# Substitutions in a minibinder against indolepyruvate ferredoxin oxidoreductase

The target is a bacterial indolepyruvate ferredoxin oxidoreductase.

Target sequence: MDKIDFLFVGVGGQGVLTASRLVSSVGFKSGYDVKLTEVHGMAQRGGSVESAVRLAKKVHSPLLSKGEVDFLVAFECLEAARYLEYLKPDGKLLVSDEMLPPLSVISGKAEYPVDIMDKIKDLGFDFDLVNASKLAKDVGNPKTINIIMMGLLSKYLDIPEDLWIESIKESLPERLHEINLKAFMVGRKYE

Starting binder sequence: QDLEEMEDALFIAALDYAHEGKISLEEYMKLMRELLENAGDEEKFKKVIEKYQKRMEEIKAAQ

Computed backbone of the complex, before any changes:
């Protein structure tokens, strides 16, 4: 694996930055050179949050280019559509089935397109769409959505499970370890 | 804030038009690229929004 580019997107409060930091930690433990870029869109783009991670044998460029992303991981459906142009033609799109109206919808200037994932599919994009909110509730903590999505992502990476577990324990307070390890395994075993 | 709301309305409308075949997927992707590339420059961002709003209006008028 020479280089793997990730883009994590969503809205504030969904744990986007926690997810990108986790993948950075896992990549570092796996022996990659790691570049993490965190973008706070809330000050400039309403509630949107994005974070990019590059894993490589040697990182030469600090910024992702359009059409170079191997994994687009979206915690919100509209944000998945917003960032589609970053995804490689053969890249993987992983979407948490969340529809969180942005200010433009709340203010009445736009209508949330509830069929947006169907439209994306009709346009020729393949994706995994996961009701991670339901899975997180079943696990026992609705705040584990982001870790469930990391479990799903881990299926596509040749990185040992133990490094993911170790990184989760290092990234989260001890009181959150057990529930988030359960959440990770739910995502990793998701069909 | 007004620009971000205008961006959302534009992006959603453009996706609908692409899905309906009124613009190509390539044109939709170019629109999104220009919005994201110029997000850090308010003056350029506003010009991109206005350009594509006019484009969408022209398509609507041509029915």
């Amino acid at each position: 694996m020479d280089k793997i580019d990730f883009l994590f997107v969503g809205v504030g409060g969904q744990g986007v930055l926690t997810a990108s930091r986790l993948v950075s930690s896992v990549g570092f433990k796996s022996g990659y050179d790691v570049k993490l870029t965190e973008v706070h869109g809330m000050a400039q783009r309403g509630g949107s949050v994005e974070s990019a991670v590059r894993l490589a044998k040697k990182v030469h460029s600090p910024l992702l280019s359009k059409g170079e992303v191997d994994f687009l991981v979206a915690f919100e459906c509209l944000e998945a559509a917003r960032y589609l142009e970053y995804l490689k033609p053969d890249g993987k799109l992983l979407v948490s089935d969340e529809m969180l109206p942005p200010l433009s919808v709340i203010s009445g200037k736009a209508e949330y397109p509830v069929d947006i994932m169907d439209k994306i599919k009709d346009l020729g994009f393949d994706f995994d769409l996961v009701n991670a909110s339901k899975l997180a509730k079943d696990v026992g903590n609705p705040k584990t959505i982001n870790i469930i999505m990391m479990g799903l992502l881990s299926k596509y990476l040749d990185i040992p499970e133990d490094l993911w577990i170790e990184s989760i324990k290092e990234s989260l307070p001890e009181r959150l370890h057990e529930i988030n390890l359960k959440a990770f395994m739910v995502g990793r075993k998701y069909e | 804030q007004d620009l971000e709301e205008m961006e959302d309305a534009l992006f959603i409308a453009a996706l609908d038009y692409a899905h309906e075949g009124k613009i190509s997927l390539e044109e939709y992707m170019k629109l999104m690229r220009e919005l994201l590339e110029n997000a850090g420059d308010e003056e350029k961002f506003k010009k991109v929004i206005e350009k594509y709003q006019k484009r969408m209006e022209e398509i609507k008028a041509a029915q």

Every judgment of binding here rests on predicted structures, so structures and outcomes alike are computed rather than measured.

## Binder helix 2 and the N terminus

Changing the binder from M to F at position 29 tightens its predicted hold on the target. The methionine, in helix 2, packs against target L84 and E85; phenylalanine keeps both and also reaches F125. A broad aromatic ring probably covers this largely nonpolar patch better than a flexible chain does. This variant becomes the working design.

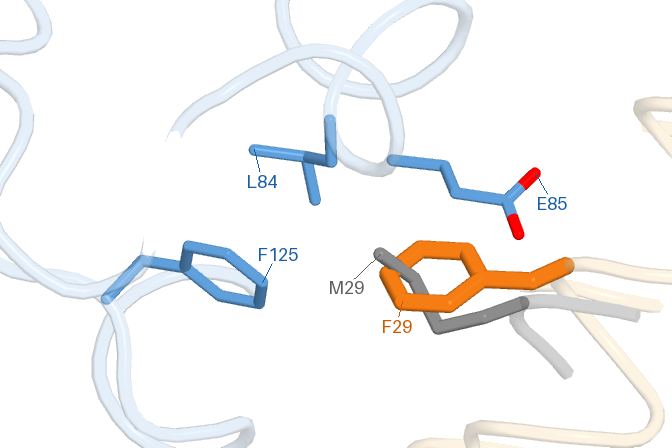
M to F at position 29 beside target L84, E85 and F125, with the old side chain gray, the new one orange and target residues blue. Only one of the repeated predictions is pictured each time, with dashes for its possible hydrogen bonds; only those that persist from model to model count as bonds in the text.

R to D at position 33 is predicted to weaken binding and is set aside. The arginine forms a salt bridge with target E85. Aspartate pairs with target K66 instead, but brings its negative charge close to E85, and that repulsion may outweigh the new pairing.

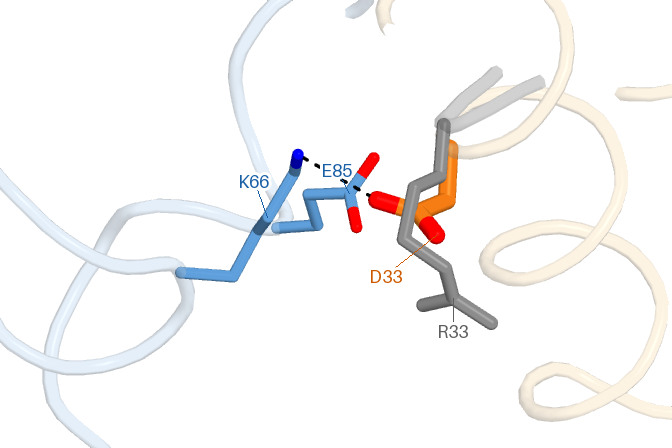
R to D at position 33, with target K66 and E85.

With A to Q at position 39, predicted affinity falls, so alanine stays. This helix 2 residue rests against target M42 and R45. Glutamine adds contact with G41 and a hydrogen bond to the M42 backbone but leaves R45, suggesting that a small side chain fits this loop better.

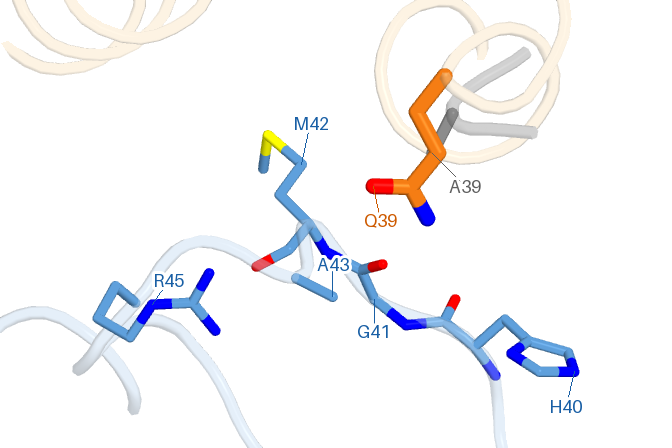
A to Q at position 39, with target G41, M42 and R45.

For the binder carrying L to H at position 3, modelled association is less favorable than for the working design. The leucine, early in helix 1, only grazes target R45, and histidine makes no lasting contact. The effect may be indirect, since binder F45 also loses its packing against target R45. Leucine is retained.

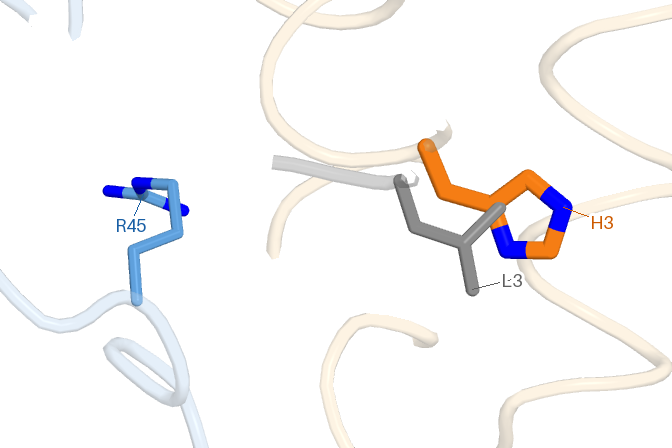
L to H at position 3, with target R45.

F to L at position 29 loosens the predicted hold greatly and is discarded. Leucine touches target E85 but loses L84 and F125, and new contacts further along helix 2 do not compensate. Taken with the methionine result, this suggests that the patch needs reach and surface area as well as hydrophobicity.

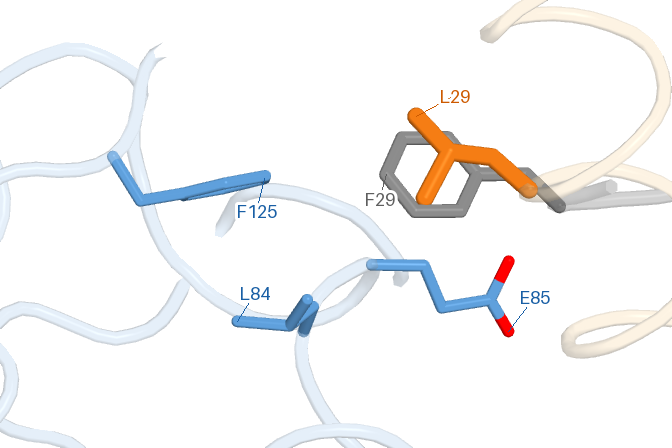
F to L at position 29, with target L84, E85 and F125.

## The target surfaces around Y83 and S104

L to K at position 36 is predicted to leave binding about the same, and the working design stands. The leucine, in helix 2, packs against target M42 and Y83. Lysine exchanges these for packing on Y86 and a salt bridge with E50, apparently an even trade.

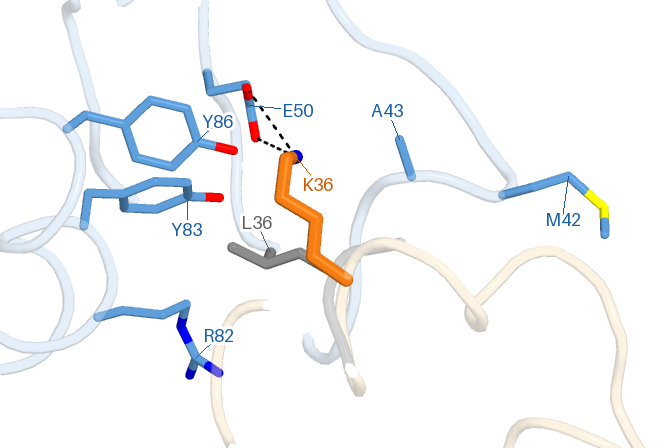
L to K at position 36, with target M42, E50, Y83 and Y86.

Predicted affinity drops with L to F at position 36, which is not adopted. Phenylalanine likewise leaves target M42 and Y83 for Y86, but it cannot form a compensating salt bridge. Several helix 1 contacts also disappear, so the ring may shift how the whole binder sits.

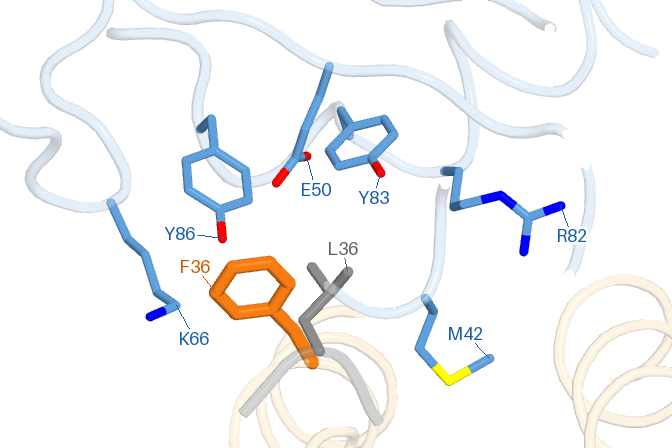
L to F at position 36, with target M42, Y83 and Y86.

With D to Q at position 8, modelled association is favored over the working design. The aspartate, in helix 1, forms a salt bridge with target R82 and packs against P102 and S104. Glutamine gives up the bridge, keeps the packing, and hydrogen-bonds to both the backbone and the side chain of S104. Its longer, neutral amide can donate as well as accept hydrogen bonds, which plausibly suits this site. The substitution is carried forward.

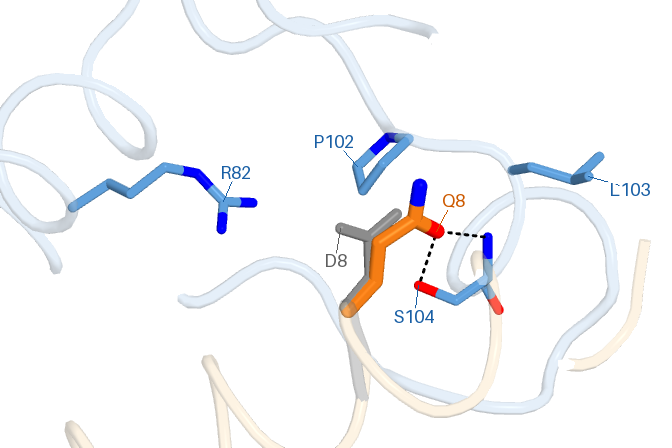
D to Q at position 8, with target R82, P102 and S104.

Made with binder Q8 in place, L to K at position 36 leaves the predicted hold about as it was. Lysine again trades target M42 and Y83 for the E50 salt bridge while touching Y86. The exchange appears neutral in both backgrounds, and leucine remains.

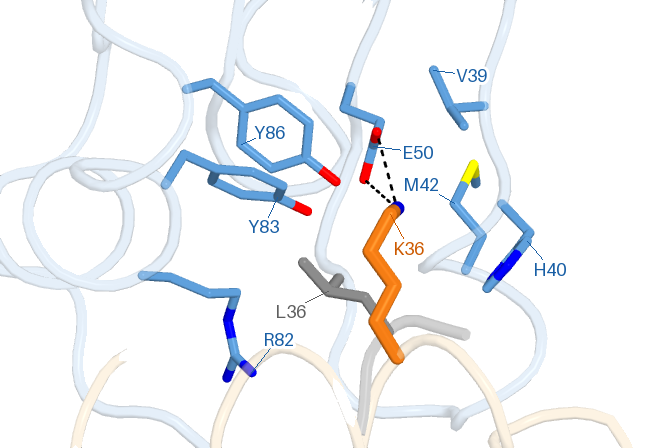
L to K at position 36, with target M42, E50, Y83 and Y86.

## Contacts with target M42, R45 and E85

Together, E to T at position 7, Q to E at position 8 and F to A at position 45 are predicted to weaken binding sharply. Binder E7 loses its packing on target M42 and its salt bridge to R82. Position 8 picks up that bridge but forfeits its hydrogen bonds to S104. In helix 3, removing the ring ends packing against target M42 and R45. Any of these losses could contribute, and none of the substitutions is kept.

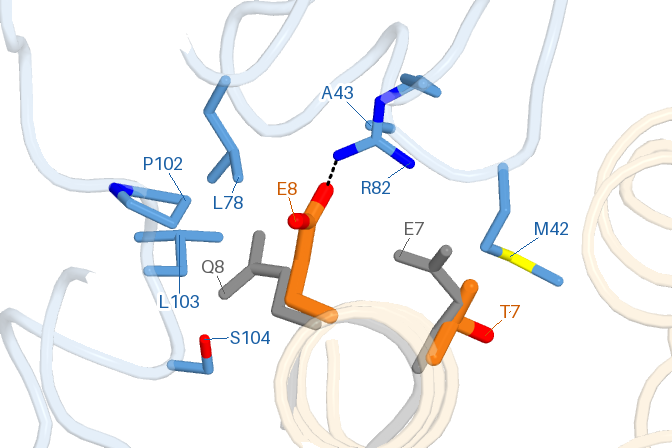
Q to E at position 8 and E to T at position 7, with target M42, R82, P102 and S104.

Combining E to D at position 4, F to R at position 29 and R to K at position 33 lowers predicted affinity steeply, and the variant is dropped. The original residues engage target R45, the L84 and F125 patch, and E85, respectively. The variant cannot be placed reliably on the target, so its contacts offer no explanation. A charge at the nonpolar patch is a plausible cause, but is not tested alone.

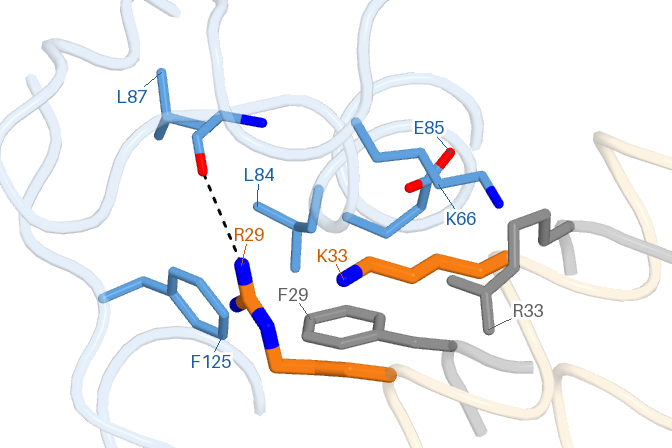
F to R at position 29 and R to K at position 33, with target K66, L84, E85 and F125.

For the binder carrying Q to E at position 1, A to K at position 39 and F to H at position 45, modelled association is strongly disfavored. Position 1 loses only a faint contact with target L103. Positions 39 and 45 both lose their packing on target M42, with lysine merely brushing A43 and Y83 and histidine also leaving R45. Lost nonpolar contact at this loop may be responsible, though the effects cannot be separated. The working design is unchanged.

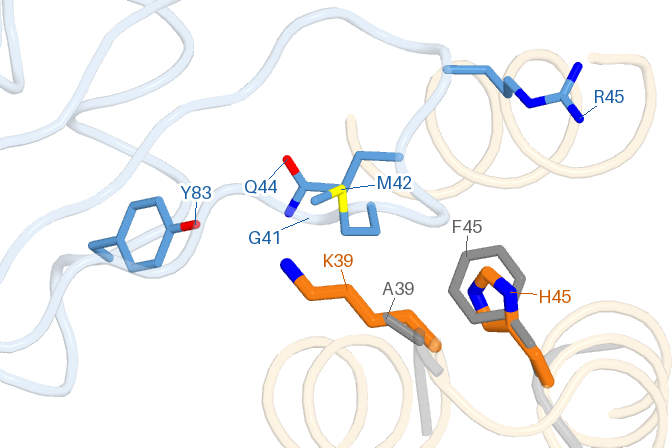
A to K at position 39 and F to H at position 45, with target M42, R45 and Y83.

## Both ends of binder helices 1 and 2

E to D at position 4, A to E at position 9 and L to A at position 25 together tighten the predicted hold. The shorter aspartate keeps the salt bridge to target R45, and adds packing on G46 and a hydrogen bond to its backbone. Glutamate at position 9 packs against target K109, which alanine hardly reached. Alanine at position 25 largely withdraws from target L123, while binder Y28 and F29 now contact it, perhaps using the freed space. Binder E42 also gains a salt bridge to target R45. No single substitution can take the credit, and all three enter the working design.

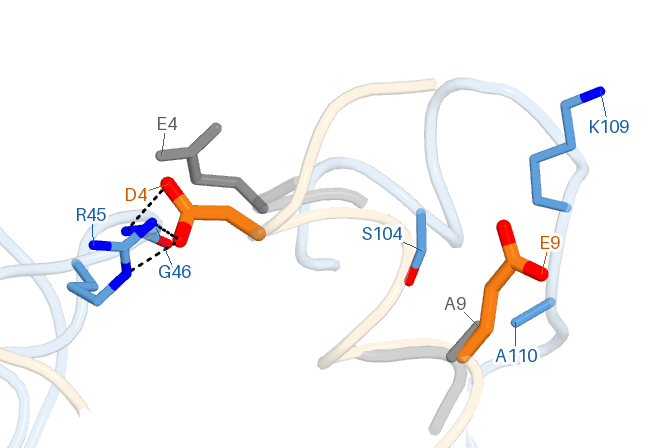
E to D at position 4 and A to E at position 9, with target R45, G46 and K109.

L to D at position 36 is predicted to weaken binding, so leucine stays. Aspartate gains a salt bridge with target K66 and hydrogen bonds to Y86 and the M42 backbone, but abandons the packing on M42 and Y83. Binder D4 also loses target G46. Unlike lysine, aspartate has little hydrocarbon to offer, and its polar contacts may not repay the cost of shedding water.

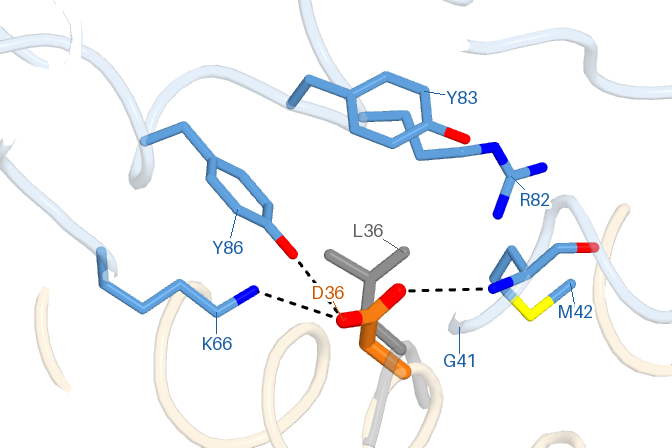
L to D at position 36, with target M42, K66, Y83 and Y86.

Predicted affinity falls markedly with D to E at position 4, Q to D at position 8 and F to M at position 29, and these reversions are not kept. Position 4 loses target R45. Position 8 regains the R82 salt bridge but loses P102 and the backbone hydrogen bonds to L103 and S104. Methionine still touches target F125 but misses L123. The result agrees with the earlier single substitutions at positions 8 and 29.

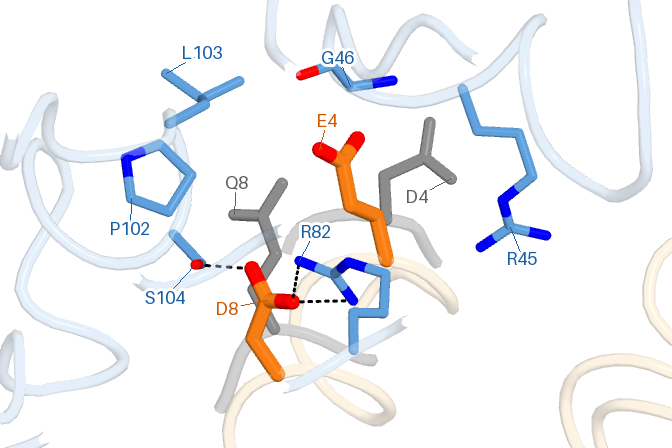
Q to D at position 8 and D to E at position 4, with target R45, G46, R82 and S104.

With D to T at position 4, E to Q at position 9 and F to L at position 11, modelled association is far less favorable than for the working design. Threonine hydrogen-bonds to the target backbone at Q44 and R45 but cannot form the salt bridge, and glutamine leaves K109. In helix 1, F11 spans target L78, A81 and R82, whereas leucine reaches only L78. Lost charge pairing and reduced packing may both matter, and the variant is set aside.

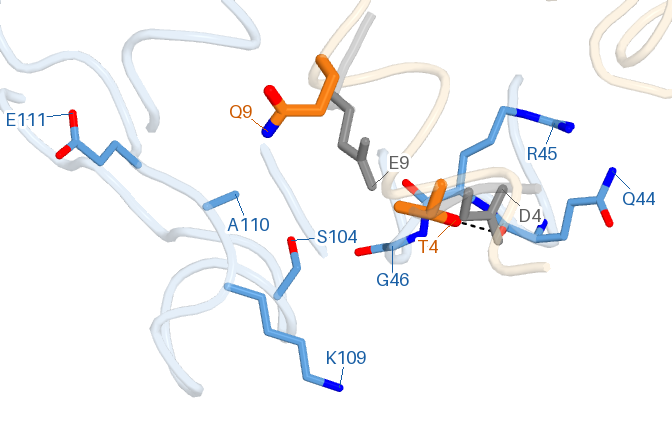
D to T at position 4 and E to Q at position 9, with target R45, G46 and K109.

## What the target asks of a binder

The best design differs from the start at D4, Q8, E9, A25 and F29. Its interface is modelled with confidence, and it is predicted to bind far better than the starting binder.

Final binder sequence: QDLDEMEQELFIAALDYAHEGKISAEEYFKLMRELLENAGDEEKFKKVIEKYQKRMEEIKAAQ

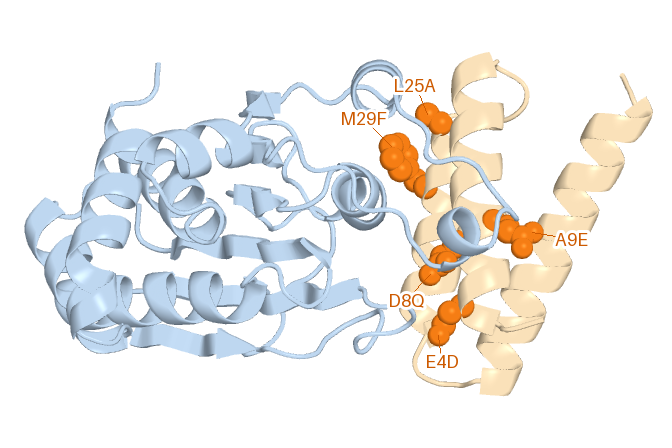
The whole final complex, with the target pale blue, the binder pale orange and side chains that differ from the start as orange spheres.

The predictions most clearly favor an aromatic ring at binder position 29, against target L84, L123 and F125, and a neutral amide at position 8, bonding to target S104. In helix 2 they also favor arginine at 33 facing target E85, a small residue at 39, and leucine or lysine at 36.

Evidence from combined substitutions is less direct. It supports acidic binder residues at 4, 7 and 9, facing target R45, R82 and K109, and phenylalanine at 11 and 45, covering target L78 and M42 respectively. Binder I12, L15, D16, H19, Y28 and M32 also hold contacts but are never varied.

The predictions argue against leucine at binder position 29, aspartate at 33 or 36, phenylalanine at 36, glutamine at 39 and histidine at 3. They do not reliably reward a new salt bridge or hydrogen bond that comes at the expense of existing packing.